# Reshaping an Antibody Interface, One Trial at a Time

The target is a NifU family protein from Trebonia.

Target sequence: MQDIASMLAADGYNLAVEELGHRVALTVSPGPEACEDCLVPKDVFRGIAAHQLGIEGDLIDITYPADLPGYQGSTH

Starting antibody, heavy and light variable domains, each numbered sequentially along the chain shown: VH: EVKLVESGGGLVKPGGSLKLSCAASGFDFSEHFMSWVRQTPEKRLEWVATIFNDNDYQYSLDSVKGRFTFFRDNARNTLYLQMSSLRSEDTAMYFCSRLGFGGELEYWGQGTLVTVSS VL: DVLMTQTPLSLPVGLGDQASISCRSSQSLLESSGFNYLEWYLQKPGQSPKLLIYKASRRFSGVPDRFSGSGSGTDFTLKISRVEAEDLGVYYCFQSLTYPNTFGGGTKLEIK

Folding the sequences together gives this model.
């Protein structure tokens, strides 16, 4: 997950990882300089994460910026 | 400047093999997803494969599985496509592309032509 | 697989005219994150394709503001407000939501 966190940080996103027993919750939140429309579909991100964590994708919960309270929509 | 240069195309008989290369420069290759896209003589575009940040995670067309092997070498900043059991329908201009983090095909090379003909 | 249908196949225009190109997908491209995973590309004669619009409505860097994308779900439109000679070529829509990713069949923009 560190390699993915570094890639996200390059685009201004923070990755929070929480282990809840056998489940993993991943939260992607925008920093001040986040590239607002620079995220793959959630199912693609889940596949990448499942591969790197070595666990089943259905054990991974994904939260994207649009899911967070107070999200400001992207603009040009 | 982002630069992608494909090479290794040529004329080959059905059942033959070719290895395509895509040399990348002007960006940190290891931090980007890459794709192969081909364009048929009829000018139809067809996505072929996406190779994520390592070789063990990728998607490709079902019609090329078992025949095409996709490999990225992050140390050499190069994307490869090893083709085998080539068919006439594989005739196309083959492009490599650097993906944006959103999955869009941001930058494209100039392409390398593969012709499969008896 | 997601089928991408473009209309028209050929679009003759006069320079300075508005052009409108349609793309319809067989499945919704709207993801639960709120994004439509739909891109537009232009291939000028003798060149490789270039990205114009991503996420249905966002202009890529360096793309003139006479290009605009709109739509959601299954119906998408690319508009060119004042066609210039450099805009001529074949326009392709592309879905980046599911694998295999798929292109539309193309729309040739040409001089009337």
């Amino acid at each position: 997950m560190q390699d993915i966190a570094s890639m996200l940080a390059a685009d201004g996103y923070n990755l929070a990882v929480e282990e809840l027993g056998h489940r993993v919750a991943l939260t992607v939140s925008p920093g001040p300089e986040a590239c607002e429309d620079c995220l793959v579909p959630k199912d693609v991100f889940r596949g990448i994460a499942a591969h790197q964590l070595g666990i089943e994708g259905d054990l991974i919960d994904i939260t994207y910026p649009a899911d967070l309270p107070g999200y400001q929509g992207s603009t040009h | 400047e982002v630069k992608l240069v494909e090479s290794g195309g040529g004329l080959v008989k059905p059942g033959g093999s070719l290895k395509l290369s895509c040399a990348a420069s002007g960006f940190d290759f290891s931090e980007h997803f890459m794709s192969w896209v081909r364009q048929t003589p009829e000018k139809r575009l067809e996505w072929v494969a996406t190779i994520f940040n390592d070789n063990d995670y990728q998607y490709s067309l079902d019609s090329v599985k078992g025949r095409f092997t996709f490999f990225r070498d992050n140390a050499r900043n190069t994307l490869y496509l090893q083709m085998s059991s080539l068919r006439s329908e594989d005739t196309a201009m083959y492009f490599c592309s650097r993906l944006g983090f959103g999955g869009e095909l941001e930058y494209w090379g100039q392409g390398t032509l593969v012709t499969v003909s008896s | 697989d997601v089928l991408m249908t473009q209309t028209p196949l050929s679009l003759p225009v006069g320079l300075g005219d508005q052009a409108s190109i349609s793309c319809r997908s067989s499945q919704s491209l709207l993801e639960s994150s709120g994004f439509n995973y739909l891109e537009w590309y232009l291939q000028k004669p003798g060149q490789s394709p270039k990205l114009l619009i991503y996420k249905a409505s966002r202009r890529f860097s360096g793309v003139p503001d006479r290009f605009s994308g709109s739509g959601s779900g299954t119906d998408f439109t690319l508009k060119i407000s004042r066609v210039e000679a450099e805009d001529l070529g074949v326009y392709y829509c592309f879905q980046s939501l599911t694998y295999p990713n798929t292109f539309g069949g193309g729309t040739k923009l040409e001089i009337k």

The structures and outcomes below are all computed, each outcome judged from the predicted binding interface, and none has been measured.

## 1. Light Glu31→Asp + light Phe35→Met

The outcome of light Glu31→Asp + light Phe35→Met is a predicted gain in binding to the target. Both substitutions enter the working design. Both sit in CDR-L1. The starting design has no dependable modelled pose, so the old contacts are unknown. In the new model, light Asp31 lightly touches target Pro41 and Lys42, while light Met35 packs against target Asp37 and Tyr64. Asp31 probably suits its place because its negative charge lies near the positive Lys42, though Glu31 carried that charge too. The gain belongs to the pair.

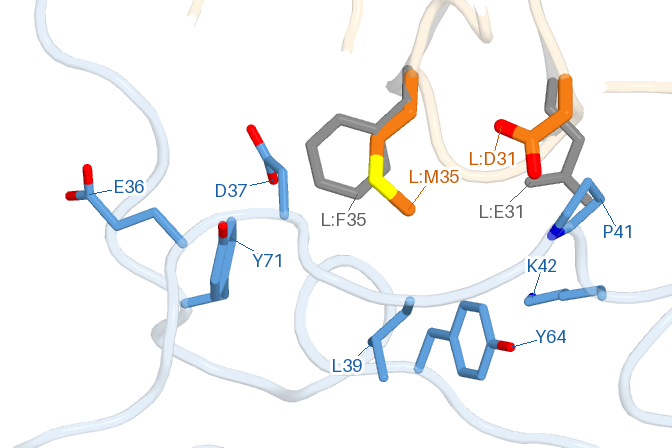
Close-up of light Glu31→Asp and light Phe35→Met, old side chains gray, new ones orange and target residues, including Asp37, Pro41, Lys42 and Tyr64, blue. Only one of the repeated predictions is pictured each time, with dashes for its possible hydrogen bonds; the description keeps to bonds found in a majority of the models.

## 2. Light Ser33→Arg + light Arg58→Glu + light Leu97→Pro

With light Ser33→Arg + light Arg58→Glu + light Leu97→Pro, the predicted direction of binding to the target is sharply downward. The working design stays as it was. In it, light Arg58 (CDR-L2) forms salt bridges with target Glu36 and Asp37, light Leu97 (CDR-L3) packs on target Pro41, and light Ser33 (CDR-L1) makes slight contact with Lys42, Tyr64 and Ala66. The variant has no reliable pose, so its own contacts cannot be read. A likely factor is charge: Glu58 would set a negative side chain against two negative target residues. The three effects cannot be separated.

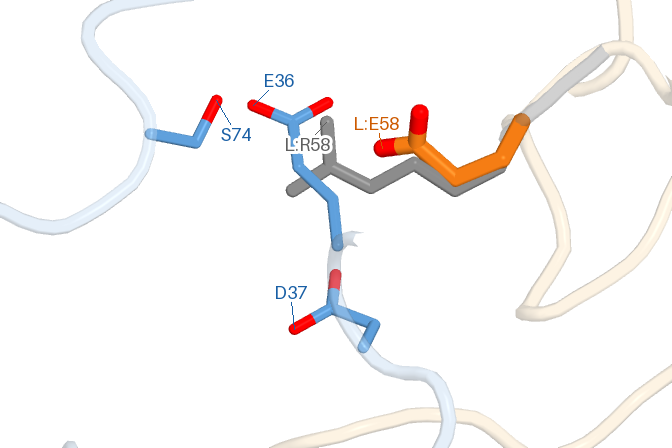
Close-up of light Arg58→Glu, laid onto the earlier design's pose, with target Glu36, Asp37 and Ser74.

## 3. Heavy Asn53→Phe + heavy Tyr57→Phe

The consequence of heavy Asn53→Phe + heavy Tyr57→Phe is strengthened binding, by prediction. Both substitutions, in CDR-H2, are carried forward. Heavy Asn53 packs only on target Met7; Phe53 reaches Asp3, Ile4, Met7 and Ile48. Heavy Phe57 keeps Tyr57's packing on Gly47, Ile48 and His51 but gives up its hydrogen bond to the Gly47 backbone. Elsewhere, light Arg58 gains a hydrogen bond to target Ser74, and heavy Gly102 loses a backbone-to-backbone one with Cys38. The larger, nonpolar Phe53 plausibly outweighs these losses, although the two substitutions are not tested apart.

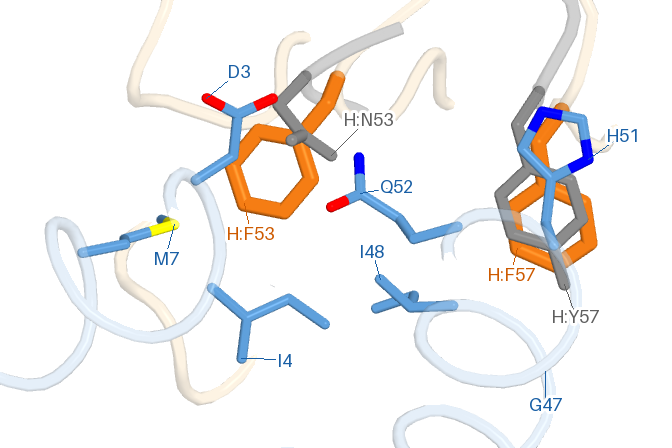
Close-up of heavy Asn53→Phe and heavy Tyr57→Phe, with target Asp3, Ile4, Met7, Gly47, Ile48 and His51 among the residues drawn.

## 4. Heavy Phe53→Pro + heavy Gly102→Pro

Regarding the target, the heavy Phe53→Pro + heavy Gly102→Pro variant is predicted to be a far worse binder than the working design, which is kept. Heavy Phe53 packs on target Asp3, Ile4, Met7 and Ile48, and heavy Gly102 in CDR-H3 lightly touches Cys38, Leu39 and Val40. No trustworthy placement remains for either proline. Proline is smaller than Phe and has no aromatic ring, which may cost contact at position 53; the share owed to position 102 is unknown.

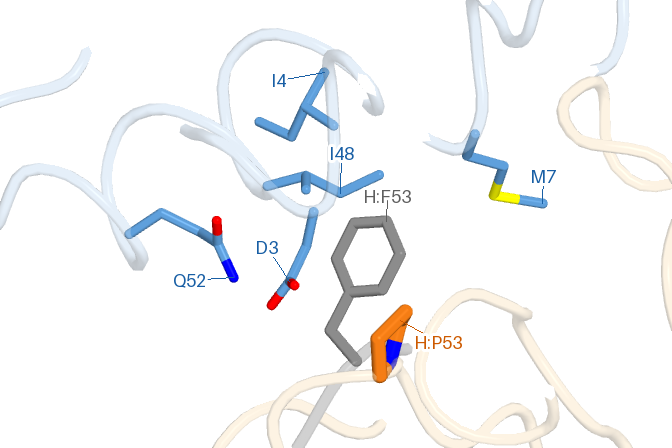
Close-up of heavy Phe53→Pro, laid onto the earlier design's pose, with target Asp3, Ile4, Met7, Ile48 and Gln52.

## 5. Heavy Leu99→Phe + heavy Gly102→Ala + light Asp31→Ser

Given heavy Leu99→Phe + heavy Gly102→Ala + light Asp31→Ser, binding to the target is predicted to drop steeply, and the working design is unchanged. All three original residues make only light contacts: heavy Leu99 with target Met7, heavy Gly102 with Cys38, Leu39 and Val40, and light Asp31 with Pro41 and Lys42. The variant's pose is too uncertain to show replacements. Ser31 does remove a negative charge near Lys42, which may contribute, but the trial cannot say which substitution matters most.

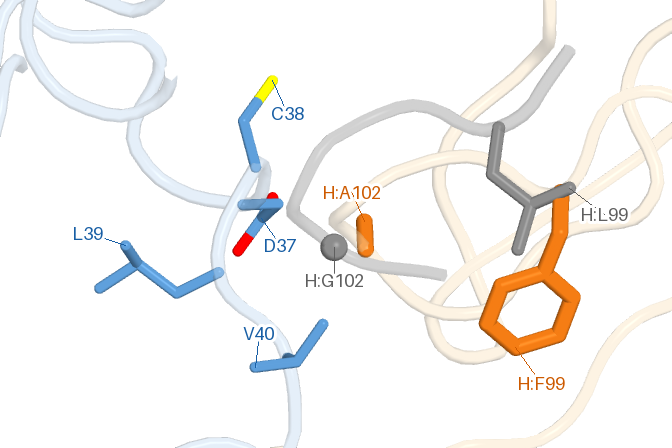
Close-up of heavy Leu99→Phe and heavy Gly102→Ala, with target Asp37, Cys38, Leu39 and Val40.

## 6. Heavy Asp54→Phe + light Ser57→Gly

The heavy Asp54→Phe + light Ser57→Gly variant's grip on the target is predicted to be looser than before. Neither substitution is kept. In CDR-H2, heavy Asp54 hydrogen-bonds to target His51, whereas Phe54 packs on Gln52 instead. In CDR-L2, light Ser57 packs on target His76, and Gly57 makes no steady contact. Heavy Asp56 partly compensates by packing on and hydrogen-bonding to His51, while light Arg58 no longer packs on Ser74. Phe cannot replace the side-chain hydrogen bond of Asp54, a probable part of the loss.

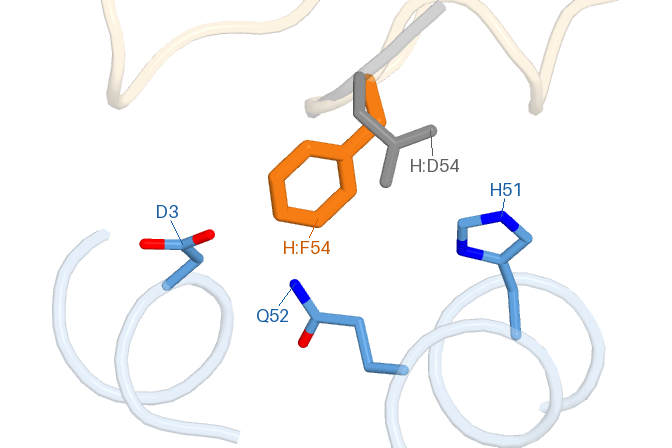
Close-up of heavy Asp54→Phe, with target Asp3, His51 and Gln52.

## 7. Heavy Phe33→Thr + light Tyr37→Leu + light Arg58→Lys

The outcome of heavy Phe33→Thr + light Tyr37→Leu + light Arg58→Lys is a large predicted loss of binding to the target, so the working design stands. Heavy Phe33 (CDR-H1) packs on target Met7 and Ile48. Light Tyr37 (CDR-L1) packs on Val40 and Pro41, and its side chain hydrogen-bonds to the backbone of Leu39 and Val40. Light Arg58 pairs with Glu36 and Asp37 and also contacts Ser74. The variant yields no dependable pose. Lys58 keeps the positive charge, so the loss of Tyr37's ring and hydroxyl may weigh more, but this remains untested.

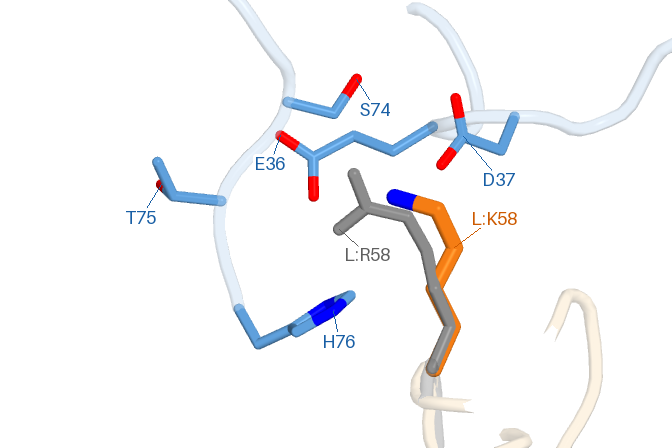
Close-up of light Arg58→Lys, laid onto the earlier design's pose, with target Glu36, Asp37, Ser74, Thr75 and His76.

## 8. Heavy His32→Leu + light Asp31→Leu + light Tyr99→Trp

For heavy His32→Leu + light Asp31→Leu + light Tyr99→Trp, binding to the target is predicted to move strongly downward. The working design is retained. Its contacts here are all slight: heavy His32 (CDR-H1) with target Met7, light Asp31 with Pro41 and Lys42, and light Tyr99 (CDR-L3) with Val44. The model cannot place the variant with confidence. Leu31 swaps a negative charge near Lys42 for a nonpolar side chain, one possible reason among three mixed changes.

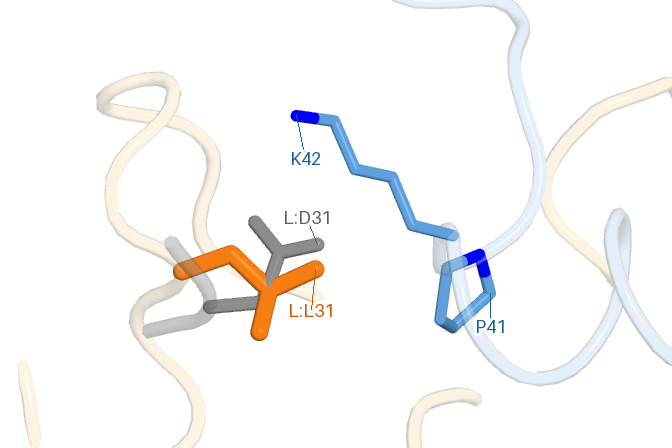
Close-up of light Asp31→Leu, laid onto the earlier design's pose, with target Pro41 and Lys42.

## 9. Light Met35→Val + light Tyr37→Leu

The consequence of light Met35→Val + light Tyr37→Leu is severely weakened binding, as modelled, and neither change is adopted. Light Met35 packs on target Asp37 and Tyr64; light Tyr37 packs on Val40 and Pro41 and hydrogen-bonds to the backbone of Leu39 and Val40. Once again, the variant's contacts cannot be assigned. Leu has no hydroxyl with which to replace Tyr37's hydrogen bonds, while Val is shorter than Met; either could contribute.

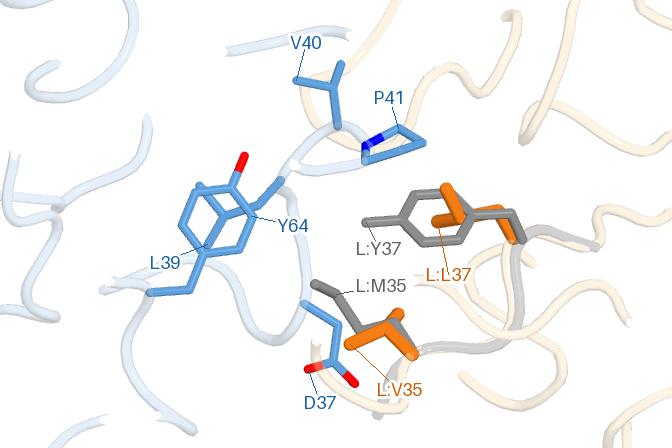
Close-up of light Met35→Val and light Tyr37→Leu, laid onto the earlier design's pose, with target Asp37, Leu39, Val40, Pro41 and Tyr64.

## 10. Heavy Phe53→Ile + heavy Gly102→Ala + light Tyr54→Ile

Regarding the target, the heavy Phe53→Ile + heavy Gly102→Ala + light Tyr54→Ile variant is predicted to be a much worse binder than the working design, which carries on unaltered. Heavy Phe53 packs on target Asp3, Ile4, Met7 and Ile48, and heavy Gly102 grazes Cys38, Leu39 and Val40. Light Tyr54, a framework residue, packs on Cys38 and hydrogen-bonds through its side chain to the Glu36 backbone. The variant's pose is unreliable. Ile lacks both an aromatic ring and a hydroxyl, so it may serve poorly at 53 and 54 alike.

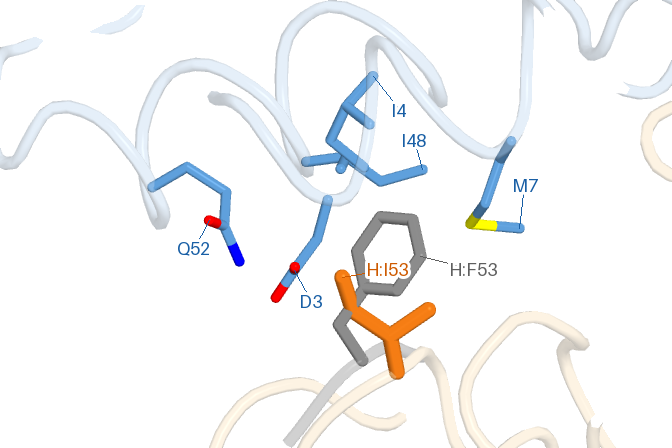
Close-up of heavy Phe53→Ile, with target Asp3, Ile4, Met7, Ile48 and Gln52.

## 11. Heavy Glu31→Leu + light Asn101→Leu

Given heavy Glu31→Leu + light Asn101→Leu, predicted binding to the target stays about level. The pair is not carried forward. Heavy residue 31, in CDR-H1, packs on target Ser6 as either Glu or Leu. Light residue 101, in CDR-L3, has no steady target contact in either form. Light Lys55 gains a side-chain hydrogen bond to the Asp37 backbone, without a visible benefit overall. The unchanged contacts at both substituted positions fit the level result.

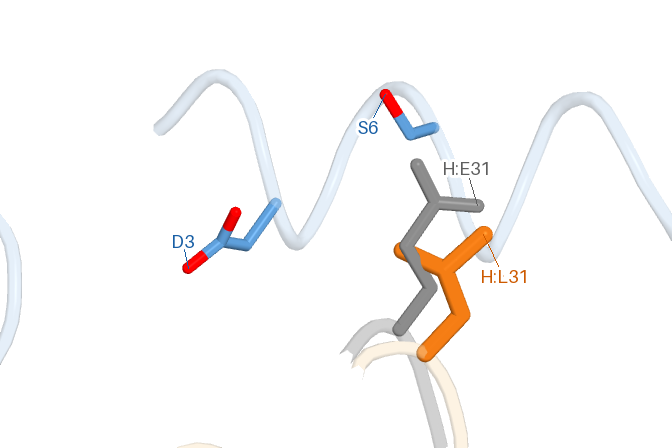
Close-up of heavy Glu31→Leu, with target Asp3 and Ser6.

## 12. Heavy Glu31→Leu + heavy Gly102→Ala

The heavy Glu31→Leu + heavy Gly102→Ala variant's grip on the target is predicted to be looser than before, and the working design remains in place. Leu31 again packs on target Ser6. Ala102 packs on Cys38, where Gly102 only brushed Cys38, Leu39 and Val40. Light Lys55 gains its hydrogen bond to the Asp37 backbone but stops packing on that residue, and light Arg58 loses packing on Glu36 and Ser74. That lost light-chain packing may explain the decline, though why it follows from these substitutions is unclear.

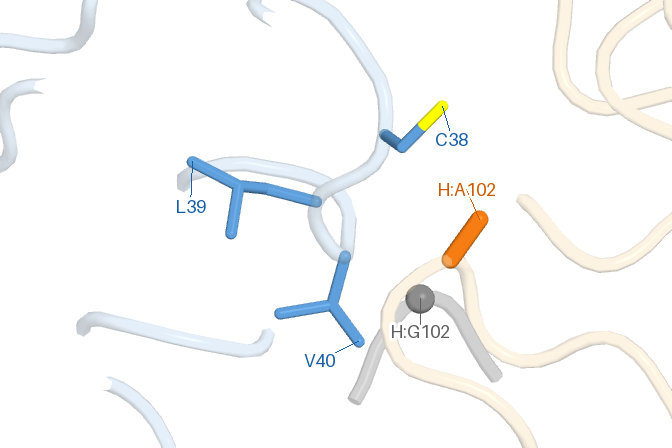
Close-up of heavy Gly102→Ala, with target Cys38, Leu39 and Val40.

## 13. Heavy Phe33→Tyr + light Tyr37→Lys + light Tyr99→Ser

The outcome of heavy Phe33→Tyr + light Tyr37→Lys + light Tyr99→Ser is a large predicted loss of binding to the target. None of the three is kept. Heavy Phe33 packs on target Met7 and Ile48, light Tyr37 contacts Leu39, Val40 and Pro41, and light Tyr99 lightly touches Val44. The variant has no settled pose. Lys37 lacks the aromatic ring that packs on Val40 and Pro41, a plausible but unisolated cause.

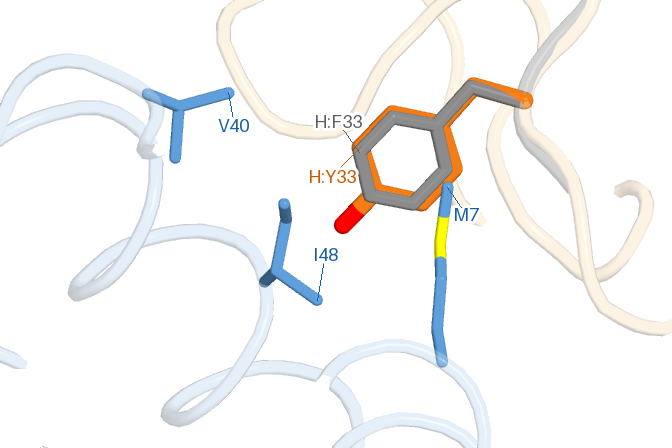
Close-up of heavy Phe33→Tyr, laid onto the earlier design's pose, with target Met7, Val40 and Ile48.

## 14. Heavy Glu31→Leu + heavy Gly102→Ala + heavy Gly103→Asn

For heavy Glu31→Leu + heavy Gly102→Ala + heavy Gly103→Asn, binding to the target is predicted to move strongly upward. All three substitutions join the working design. Leu31 keeps the contact with target Ser6, and Ala102 packs on Cys38. Gly103 merely touches Val40, while Asn103 packs on Val40 and Pro41. Heavy Phe101 shifts from Leu8, Leu39 and Phe45 toward Ala10 and Asp11, and light Asp31 gains a hydrogen bond to the Lys42 backbone. Trial 12 contains the first two substitutions without the third, so the difference between the trials isolates Asn103 in that setting. Its side chain, which glycine lacks, probably supplies the added packing.

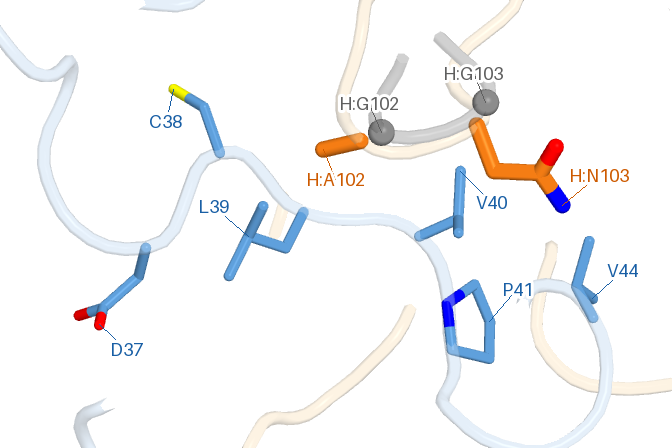
Close-up of heavy Gly102→Ala and heavy Gly103→Asn, with target Cys38, Leu39, Val40 and Pro41 among the residues drawn.

## 15. Heavy Phe53→Leu + heavy Ala102→Gly

The consequence of heavy Phe53→Leu + heavy Ala102→Gly is much weakened binding, by prediction, and the working design is kept. Leu53 still packs on target Asp3 and Met7 but loses Ile4 and Ile48. Gly102 returns to light contact with Cys38, Leu39 and Val40. Heavy Phe101 moves back to Leu8, Leu39 and Phe45, leaving Ala10 and Asp11, and heavy Asn103 loses Pro41. Leu's smaller, nonaromatic side chain may account for the narrower contact at 53, but the two changes are confounded.

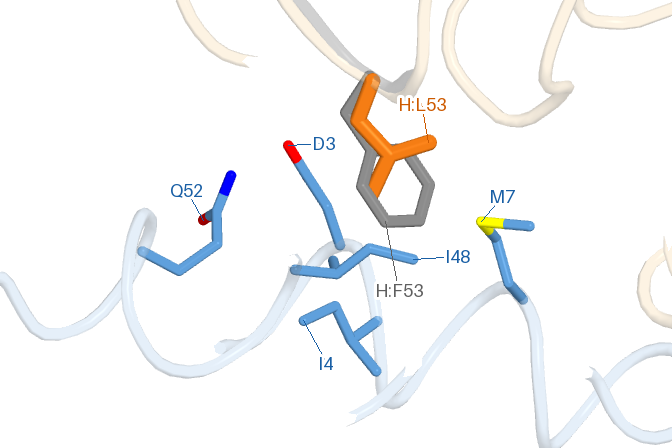
Close-up of heavy Phe53→Leu, with target Asp3, Ile4, Met7, Ile48 and Gln52.

## 16. Light Met35→His + light Tyr37→Ile

Regarding the target, the light Met35→His + light Tyr37→Ile variant is predicted to be a far worse binder than the working design, which is unchanged. Light Met35 now packs on target Asp37 alone, and His35 only touches it. Ile37 keeps packing on Pro41 but loses Val40 and the hydrogen bonds to the Leu39 and Val40 backbone, as expected without a hydroxyl. Light Lys55 gains packing on Asp37. Against that, heavy Asn103 loses Pro41, light Asp31 its hydrogen bond to the Lys42 backbone, and light Tyr54 its packing on Cys38.

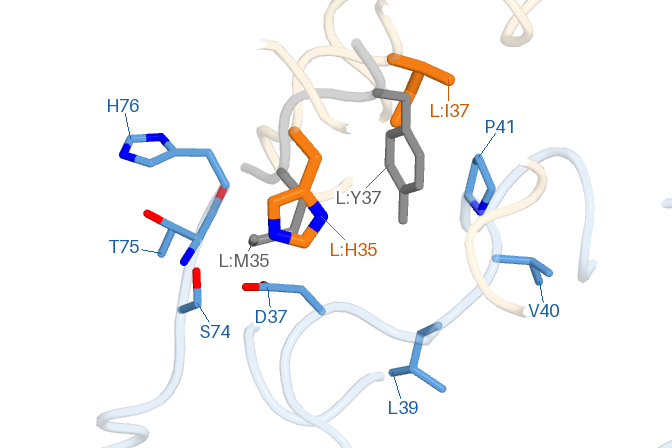
Close-up of light Met35→His and light Tyr37→Ile, with target Asp37, Leu39, Val40 and Pro41 among the residues drawn.

## 17. Heavy Phe33→Ile + heavy Phe53→Gly

Given heavy Phe33→Ile + heavy Phe53→Gly, binding to the target is predicted to drop heavily, and neither substitution is adopted. Ile33 packs on target Met7 but no longer on Ile48. Gly53 has no steady contact, where Phe53 packed on Asp3, Ile4, Met7 and Ile48. Heavy Phe101 gains Leu8 and Leu39 but loses Ala10, and light Asp31 loses its hydrogen bond to the Lys42 backbone. The loss of two aromatic side chains likely strips away nonpolar contact.

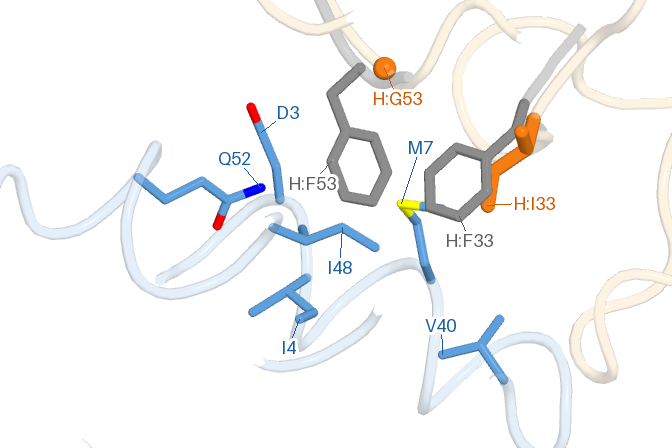
Close-up of heavy Phe33→Ile and heavy Phe53→Gly, with target Asp3, Ile4, Met7 and Ile48 among the residues drawn.

## What this target wants from a binder

The best design overall is the one from trial 14. It combines light Asp31 and Met35 with heavy Leu31, Phe53, Phe57, Ala102 and Asn103.

Final design, heavy and light variable domains: VH: EVKLVESGGGLVKPGGSLKLSCAASGFDFSLHFMSWVRQTPEKRLEWVATIFFDNDFQYSLDSVKGRFTFFRDNARNTLYLQMSSLRSEDTAMYFCSRLGFANELEYWGQGTLVTVSS VL: DVLMTQTPLSLPVGLGDQASISCRSSQSLLDSSGMNYLEWYLQKPGQSPKLLIYKASRRFSGVPDRFSGSGSGTDFTLKISRVEAEDLGVYYCFQSLTYPNTFGGGTKLEIK

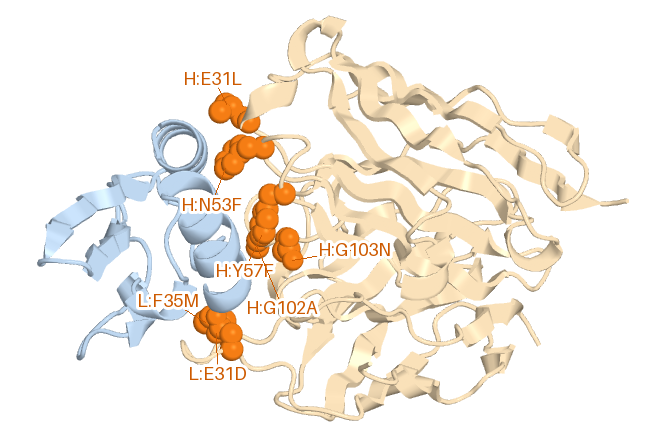
The whole final complex, target pale blue and binder pale orange, with the side chains that differ from the start as orange spheres.

On the heavy chain, the predictions favor aromatic side chains against the target's nonpolar helical surface. Phe53 covers Ile4, Met7 and Ile48, and Phe33 covers Met7 and Ile48. Every replacement tried at either position falls in a losing combination, including Tyr at 33, though none is tested alone. Asp54 is worth keeping for its hydrogen bond to His51, with similar doubt. Asn103 has the clearest support, adding contact with Val40 and Pro41. Ala102 appears in both losing and winning combinations, so its value depends on its surroundings. Position 31 tolerates Glu or Leu.

On the light chain, the predictions favor Tyr37, which combines packing on Val40 and Pro41 with hydrogen bonds to the backbone of Leu39 and Val40; Leu, Lys and Ile all accompany large losses. Arg58 suits the acidic pair Glu36 and Asp37, and even Lys appears only in a losing combination. Asp31 fits beside Lys42, and Met35 beside Asp37.

The predictions advise against a negative charge at light 58, proline at heavy 53 or 102, and small or nonaromatic side chains at heavy 33 and 53. Because most of these changes came in groups, they are cautions to test singly, not settled rules.